A binder for this site had to complement two kinds of surface. The target, a protein of the Terrabacteria group with a calcium/calmodulin-dependent protein kinase II association domain, offered a loop whose backbone could form hydrogen bonds and, beside it, a helical surface mixing hydrophobic and charged side chains. The problem was to cover the nonpolar groups without depriving the polar ones of partners.

Target sequence: MEGEAELWNFLERHLRSIYEGDWATYEATTHEELSLYEWFVTPHRLDGLPFHRFMVEKNWATRGRAYRLDLLEKRLQRYGDVAIFSYTLLLTVEEEAGLRHRAVNESRVAVRFPEGWKVVHVHKSPAG

Starting minibinder, 74 residues: GLTADEGFLEFAREVLERVGNPKEIPLYSEEQVERLFKILKDGVKDDIKEPEIKAEIQAVLEEIMRIVKEYKAQ

Predicted starting complex, target first:
């Protein structure tokens, strides 16, 4: 349990960087050779970060709209310098027509490097 | 690293390569294609600023659409 709260704080900082369009924080918390399954975008695995800057800055970002992230059914599995995060992410965004909710099941794998923890693998799947 | 506009173009080119591959084009279900085209079209319309990159993405998107439509018409 010691250090678990700090790992969840790392993950939340990483996740908030996505939805706030904060490329500097996203890049600092993500390995350059990240692998991603993002079923909503493409059916194939995306390797590296060439697409991620566009998505973080433009598409995934809430662009100043009020939003809330809730991580449901959280589980952290730690094996030394490797951390596996599992959860259902519920994103709530205030839009002109009212609140919009989107849910995604996610797993993220992070590894501790000399410069800090970095996410190295993300798998997303439908939650509803 | 790449700017947002350059990353978008690189992604669009990767999609073009994938749909041109007979082993991979079946993975693009009708729903996946609809979501992908919306992302690409909205990005070109609203978010890509560099005119040369925008024109290249539009050309790539048109080719992606042609290939996918031809495959689904079989």
């Amino acid at each position: 349990m010691e250090g678990e709260a700090e790992l969840w704080n790392f993950l939340e900082r990483h996740l908030r960087s996505i939805y706030e369009g904060d490329w500097a924080t996203y890049e600092a918390t993500t390995h350059e050779e990240l692998s991603l399954y993002e079923w909503f975008v493409t059916p194939h695995r995306l390797d590296g970060l060439p697409f991620h800057r566009f998505m973080v800055e433009k598409n995934w970002a809430t662009r100043g709209r009020a939003y809330r992230l809730d991580l449901l059914e959280k589980r952290l599995q730690r094996y030394g310098d490797v951390a596996i995060f599992s959860y259902t992410l519920l994103l709530t965004v205030e839009e002109e027509a009212g609140l919009r909710h989107r849910a995604v099941n996610e797993s993220r794998v992070a590894v501790r490097f000399p410069e800090g923890w970095k996410v190295v693998h993300v798998h997303k799947s439908p939650a509803g | 690293g790449l700017t947002a506009d350059e990353g978008f173009l690189e992604f669009a080119r990767e999609v073009l390569e994938r749909v041109g591959n007979p082993k991979e084009i079946p993975l693009y279900s009708e729903e996946q294609v609809e979501r992908l085209f919306k992302i690409l079209k909205d990005g070109v319309k609203d978010d890509i600023k560099e005119p040369e990159i925008k024109a290249e993405i539009q050309a790539v998107l048109e080719e992606i659409m042609r290939i996918v439509k031809e495959y689904k018409a079989q």

All structures and binding effects here were computed, not measured. Each variant was made from the baseline, the best design so far, and its mutations were carried forward only if it improved on that design. Mutated positions always belong to the binder.

## Positions 3 and 35

The first variant combined Thr3 to Tyr with Arg35 to Trp. Thr3 had grazed the target's Arg53, while Arg35 had hydrogen-bonded to the target backbone at Trp39 and Phe40. Compared with the baseline, the variant showed a large loss of predicted affinity. No reliable pose emerged, so the cause could not be traced to either bulky ring.

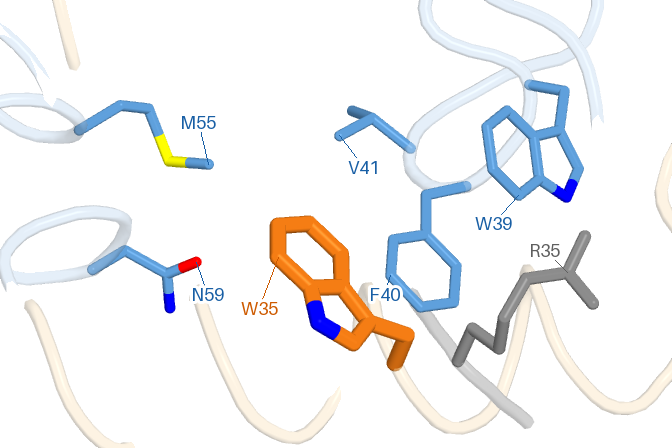
Arg35 to Trp near target Trp39 and Phe40, with the old side chain gray, the new one orange and target residues blue. In every panel, a dashed line is a polar contact in that particular model; a bond that most other predictions lack is treated as absent in the text.

## Positions 7 and 14

Gly7 to Asn was paired with Glu14 to Ala. The glycine had lain just within reach of target Pro50 and Phe51, and the glutamate against target His44. With these mutations, predicted binding went down sharply. The pose was uncertain, though a side chain added where glycine sat near the target may have caused crowding.

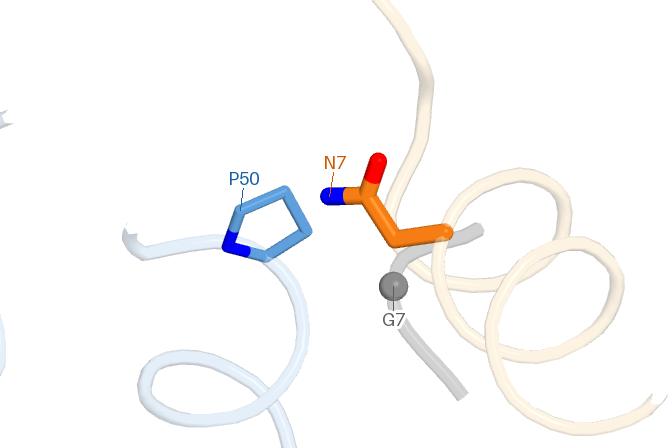
Gly7 to Asn beside target Pro50.

## Positions 14 and 35

Glu14 to Leu and Arg35 to Tyr replaced the partners of target His44 and of the loop backbone, respectively. Together they decreased predicted affinity. Leu14 only brushed target Leu46, while Tyr35 lay against target Phe40 and Val41 and hydrogen-bonded to Asn59. The new contacts apparently did not repay the loss of the histidine contact and backbone bonds.

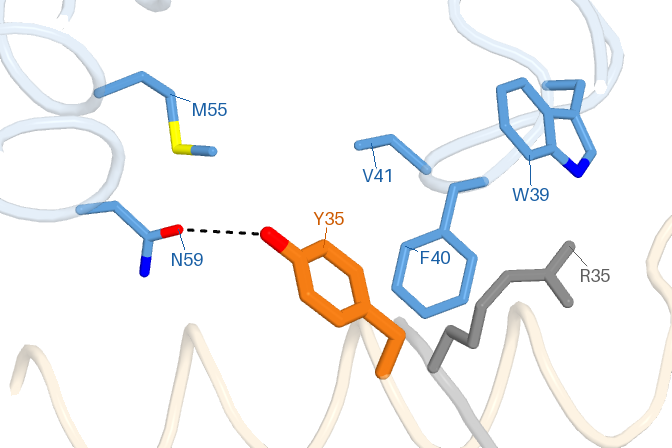
Arg35 to Tyr among target Phe40, Val41 and Asn59.

## Position 28

Tyr28 to Phe removed the hydroxyl from a residue that rested on target Pro43 and hydrogen-bonded to His44. Carrying it, the binder was predicted to be about as strong as the baseline. The ring still covered the proline, suggesting that the lost bond contributed little in this setting.

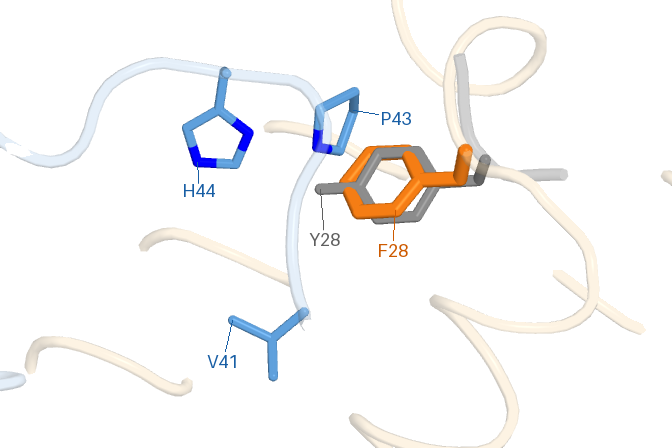
Tyr28 to Phe beside target Pro43 and His44.

## Positions 4 and 10

Ala4 to Trp came with Glu10 to Ile. Ala4 had nestled against target Arg53 and Phe54, and Glu10 against Pro50. Affinity was expected to fall steeply. Ile10 kept the proline contact and Trp4 reached on to target Glu57 and Lys58, but binder Asp47 lost both its contact with target Phe54 and its salt bridge to Arg63. The indole may have displaced better interactions than it supplied.

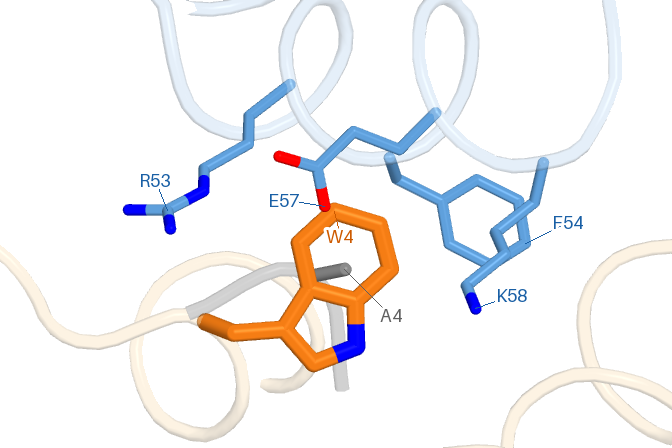
Ala4 to Trp against target Arg53, Phe54, Glu57 and Lys58.

## Position 39

Ile39 to Val shortened a side chain that leaned on target Val41. The variant showed essentially unchanged binding in the model. Valine scarcely reached Val41, so that contact seemed dispensable.

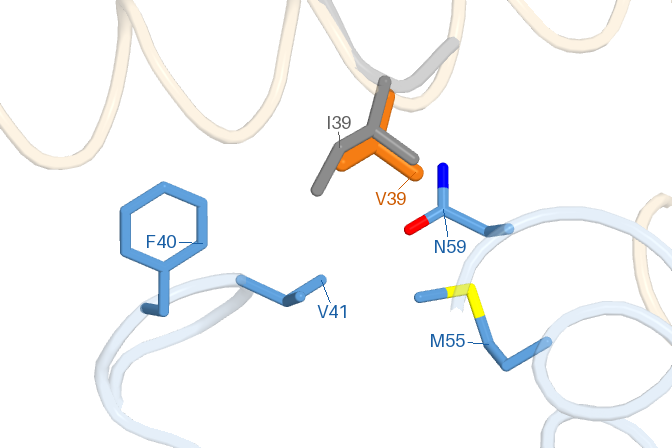
Ile39 to Val near target Val41.

## Positions 39 and 47

Ile39 to Asn, at the same Val41 contact, accompanied Asp47 to Gln. The aspartate had touched target Phe54 and Lys58 and formed a salt bridge with Arg63. Relative to the baseline, the variant lost predicted affinity. Gln47 hydrogen-bonded with Lys58 but gave up the bridge, and Asn39 merely skimmed target Phe40. Either the missing charge or an amide in nonpolar surroundings could have been responsible.

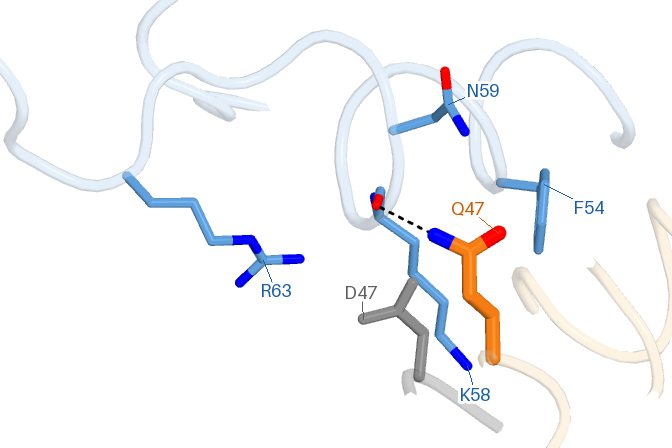
Asp47 to Gln among target Phe54, Lys58 and Arg63.

## Positions 28 and 48

Tyr28 to His and Ile48 to Met altered contacts with target Pro43 and His44 in the first case and Phe54 in the second. When both were made, computed binding dropped greatly. Without a dependable pose, the contacts offered no explanation.

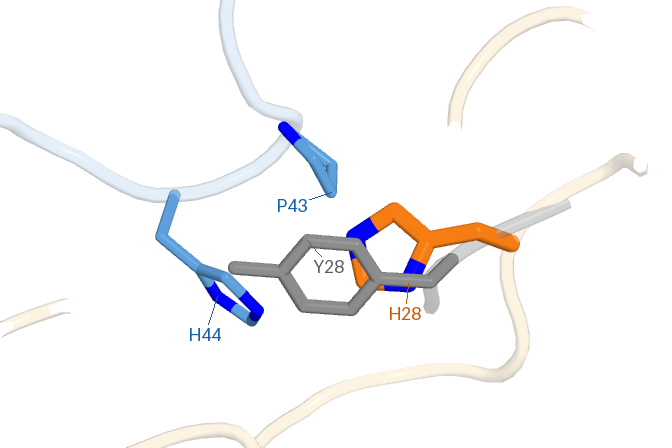
Tyr28 to His near target Pro43 and His44.

## Positions 28 and 36

Tyr28 to Ile, again over target Pro43, was joined by Leu36 to Val, where leucine had lightly touched target Val41 and Thr42. The pair greatly reduced predicted affinity. The complex could not be modelled with confidence, though a branched side chain might have covered proline less well than a flat ring.

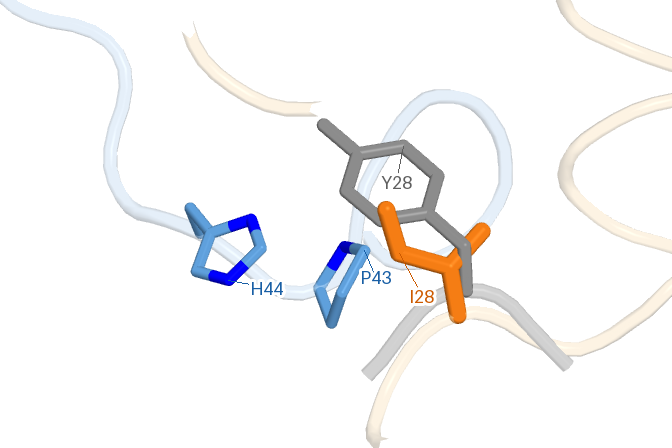
Tyr28 to Ile near target Pro43 and His44.

## Positions 2 and 35

Leu2 to Phe was combined with Arg35 to Asn. Leu2 had touched only target Pro50, and Arg35 had bonded to the loop backbone. With both mutations, the binder was predicted to be stronger, and it became the baseline. Phe2 spread across target Trp23, Leu49, Pro50 and Arg53, and its backbone hydrogen-bonded to that arginine. Asn35 retained the bond to target Phe40. Fuller burial of this largely hydrophobic patch was a plausible cause, although neither mutation was tested alone.

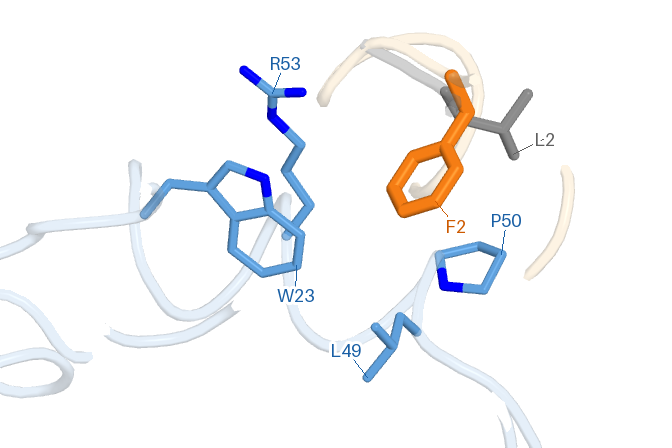
Leu2 to Phe against target Trp23, Leu49, Pro50 and Arg53.

## Positions 11 and 28

Phe11 to Ile was paired with Tyr28 to His. Phe11 had spanned target Val41, Thr42, Leu46 and Phe51, while Tyr28 now covered Thr42 and Pro43 and bonded to His44. Affinity was expected to decrease greatly. Ile11 reached only Leu46 and Phe51, His28 bonded to Thr42 instead, and binder Asp47 and Ile48 left target Phe54. The smaller residues may have loosened the fit across the site.

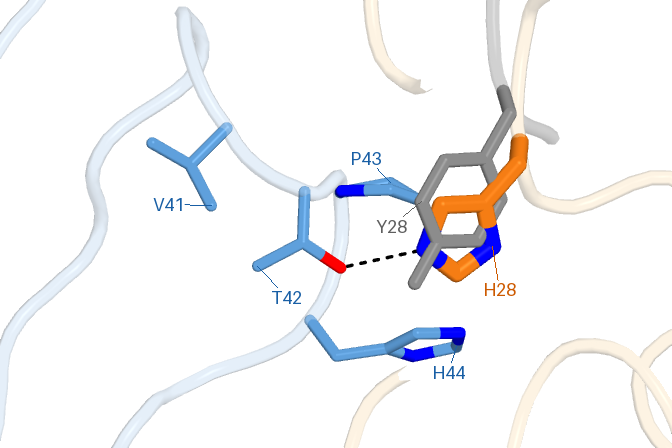
Tyr28 to His beside target Thr42, Pro43 and His44.

## Positions 18 and 35

Arg18 to Leu came with a reversion, Asn35 to Arg. Arg18 had lain against target His44, and Asn35 had bonded to the backbone of target Phe40. The variant showed much weaker predicted binding and no trustworthy pose. Since arginine had served at position 35 before, suspicion fell on Leu18, without proof.

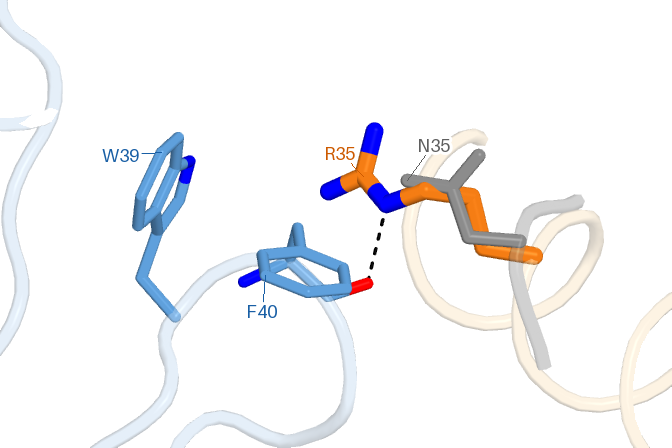
Asn35 to Arg near target Trp39 and Phe40.

## Positions 32 and 47

Gln32 to Phe and Asp47 to Thr replaced an amide bonded to the target backbone at Trp39 and Thr42 and the carboxylate paired with target Arg63. Against the baseline, predicted affinity was lower. Phe32 lay along target Val41, Thr42 and Pro43, and Thr47 hydrogen-bonded to Lys58. A phenyl ring cannot satisfy backbone polar groups, nor can threonine form a salt bridge, and either loss may have mattered.

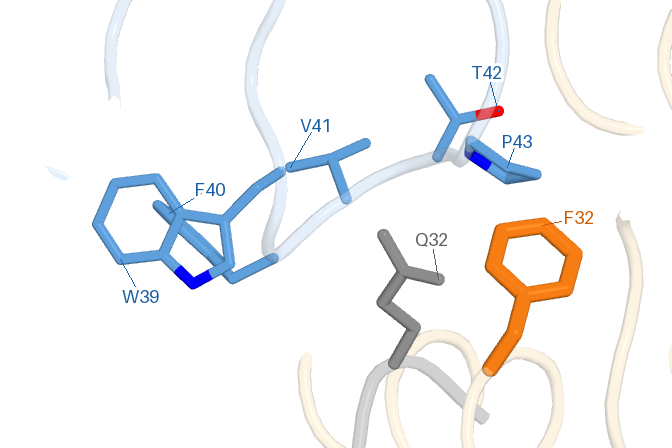
Gln32 to Phe along target Trp39, Val41, Thr42 and Pro43.

## Position 28 again

Tyr28 to Phe was retried on the current baseline, where tyrosine covered target Thr42 and Pro43 and bonded to His44. This time predicted binding went down. Phe28 kept the packing and lost the bond, as before, so the contacts did not explain the different outcome. The hydroxyl's value apparently depended on context.

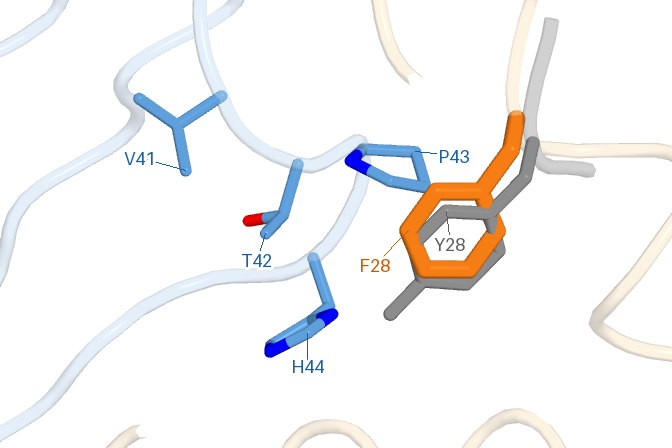
Tyr28 to Phe beside target Thr42, Pro43 and His44.

## Positions 8 and 28

The same Tyr28 to Phe was then combined with Phe8 to Ile, at a residue resting on target Phe54. The combination increased predicted affinity, and both mutations entered the baseline. Ile8 kept that contact, binder Ala4 gained one with Phe54, and Phe28 still covered the loop. Because Phe28 alone had been unfavorable, the gain pointed to Ile8, whose smaller size perhaps let the helix settle better.

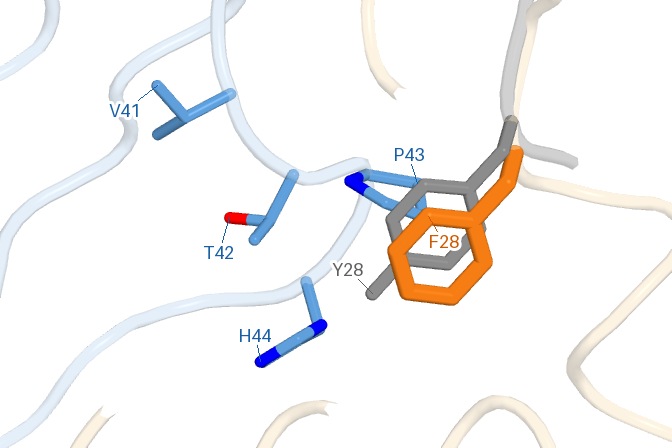
Tyr28 to Phe over target Thr42 and Pro43.

## Positions 39 and 49

Ile39 to Leu accompanied Lys49 to Gln. Ile39 by now touched target Phe40 and Met55, whereas Lys49 had no lasting partner. This binder was predicted to be stronger and replaced the baseline. Leu39 kept Met55, and Gln49 just reached target Lys58. The contacts revealed little, but leucine's helical preference or the removal of a positive charge near Lys58 could have helped.

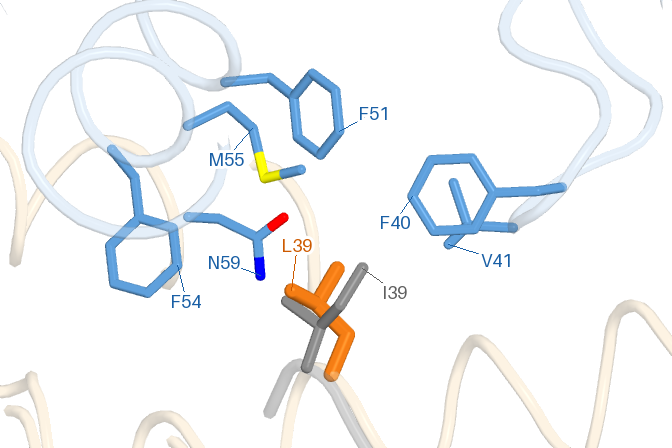
Ile39 to Leu near target Phe40 and Met55.

## Positions 10 and 28

Glu10 to Leu and Phe28 to Trp changed the residues lying on target Pro50 and on Thr42 and Pro43, respectively. Affinity was expected to stay about level. Both kept their partners, while binder Ile8, Phe11 and Gln32 shed some packing elsewhere. The extra nonpolar surface seemed to bring no net benefit.

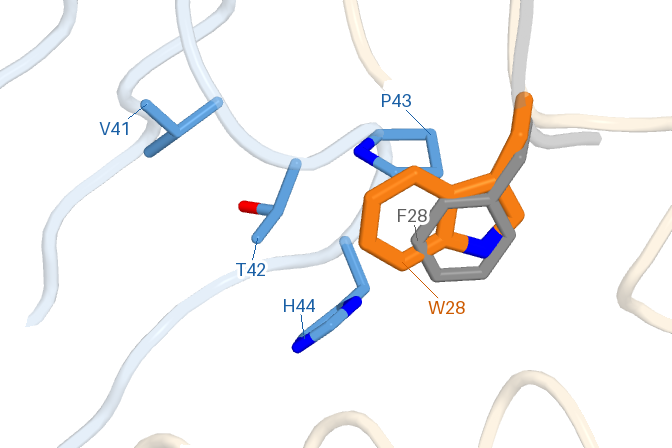
Phe28 to Trp over target Thr42 and Pro43.

## Position 8

Ile8 to Leu rearranged a side chain touching target Phe51 and Phe54. The variant showed improved binding in the model and became the baseline. Leu8 retained only Phe54, but binder Leu39 gained target Phe51 and binder Ile48 regained Phe54. Moving the branch away from the backbone probably suited the helix and let neighboring residues pack better.

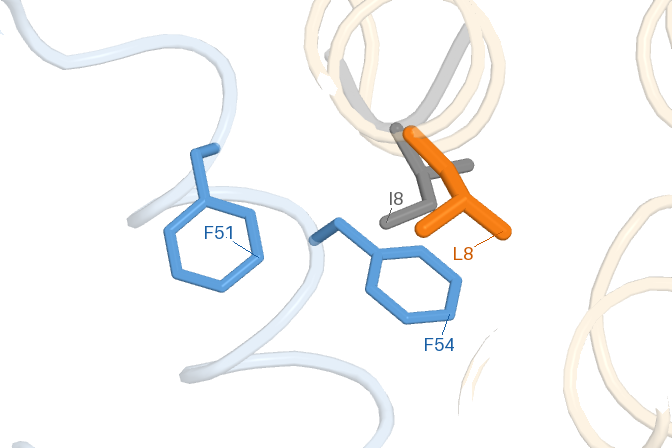
Ile8 to Leu beside target Phe51 and Phe54.

## Positions 28 and 39

Phe28 to Leu was paired with Leu39 to Ala. Phe28 had covered target Thr42 and Pro43, and Leu39 had touched Phe51 and Met55. Compared with the baseline, the variant suffered a large loss of predicted affinity. No convincing pose remained, perhaps because two hydrophobic contacts had been trimmed at once.

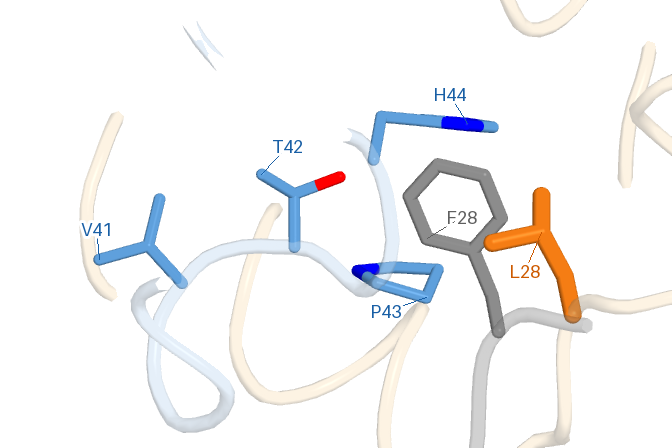
Phe28 to Leu near target Thr42 and Pro43.

## What the predictions favored

The best design carried Phe2, Leu8, Phe28, Asn35, Leu39 and Gln49. Its interface was modelled with confidence, and its predicted binding far exceeded that of the starting design.

Final sequence: GFTADEGLLEFAREVLERVGNPKEIPLFSEEQVENLFKLLKDGVKDDIQEPEIKAEIQAVLEEIMRIVKEYKAQ

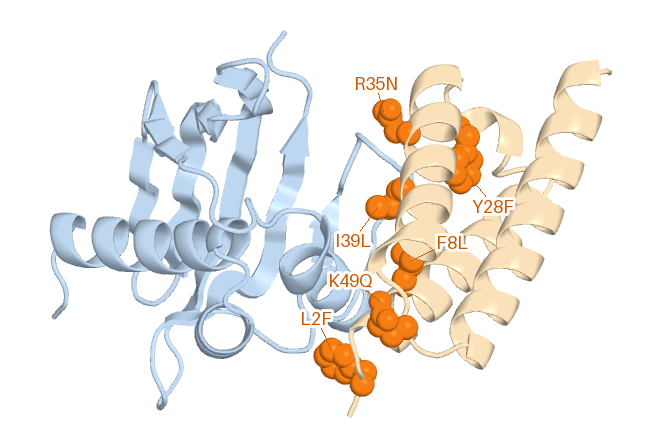
The final complex, with the target pale blue, the binder pale orange and side chains differing from the start as orange spheres.

On the target's helical surface, the predictions favored hydrophobic side chains of matched size: Phe2 in the patch around target Trp23 and Pro50, Leu8 and Ile48 on target Phe54, and Leu39 against target Phe51 and Met55. Binder Phe11 linked this surface to the loop. Along the loop, they favored a large aromatic ring at position 28 over target Pro43, and hydrogen-bonding side chains at 32 and 35 facing the backbone. Binder Glu14 and Arg18 met target His44, and binder Asp47 supplied the charge opposite target Arg63.

The predictions argued against enlarging binder positions 4 and 7, placing His, Ile or Leu at 28, shrinking Phe11, or cutting position 39 to Ala or making it polar. They also disfavored aromatic rings at 32 and 35 and the removal of charge at 14, 18 or 47. These cautions came from paired mutations and so remained provisional for any single position.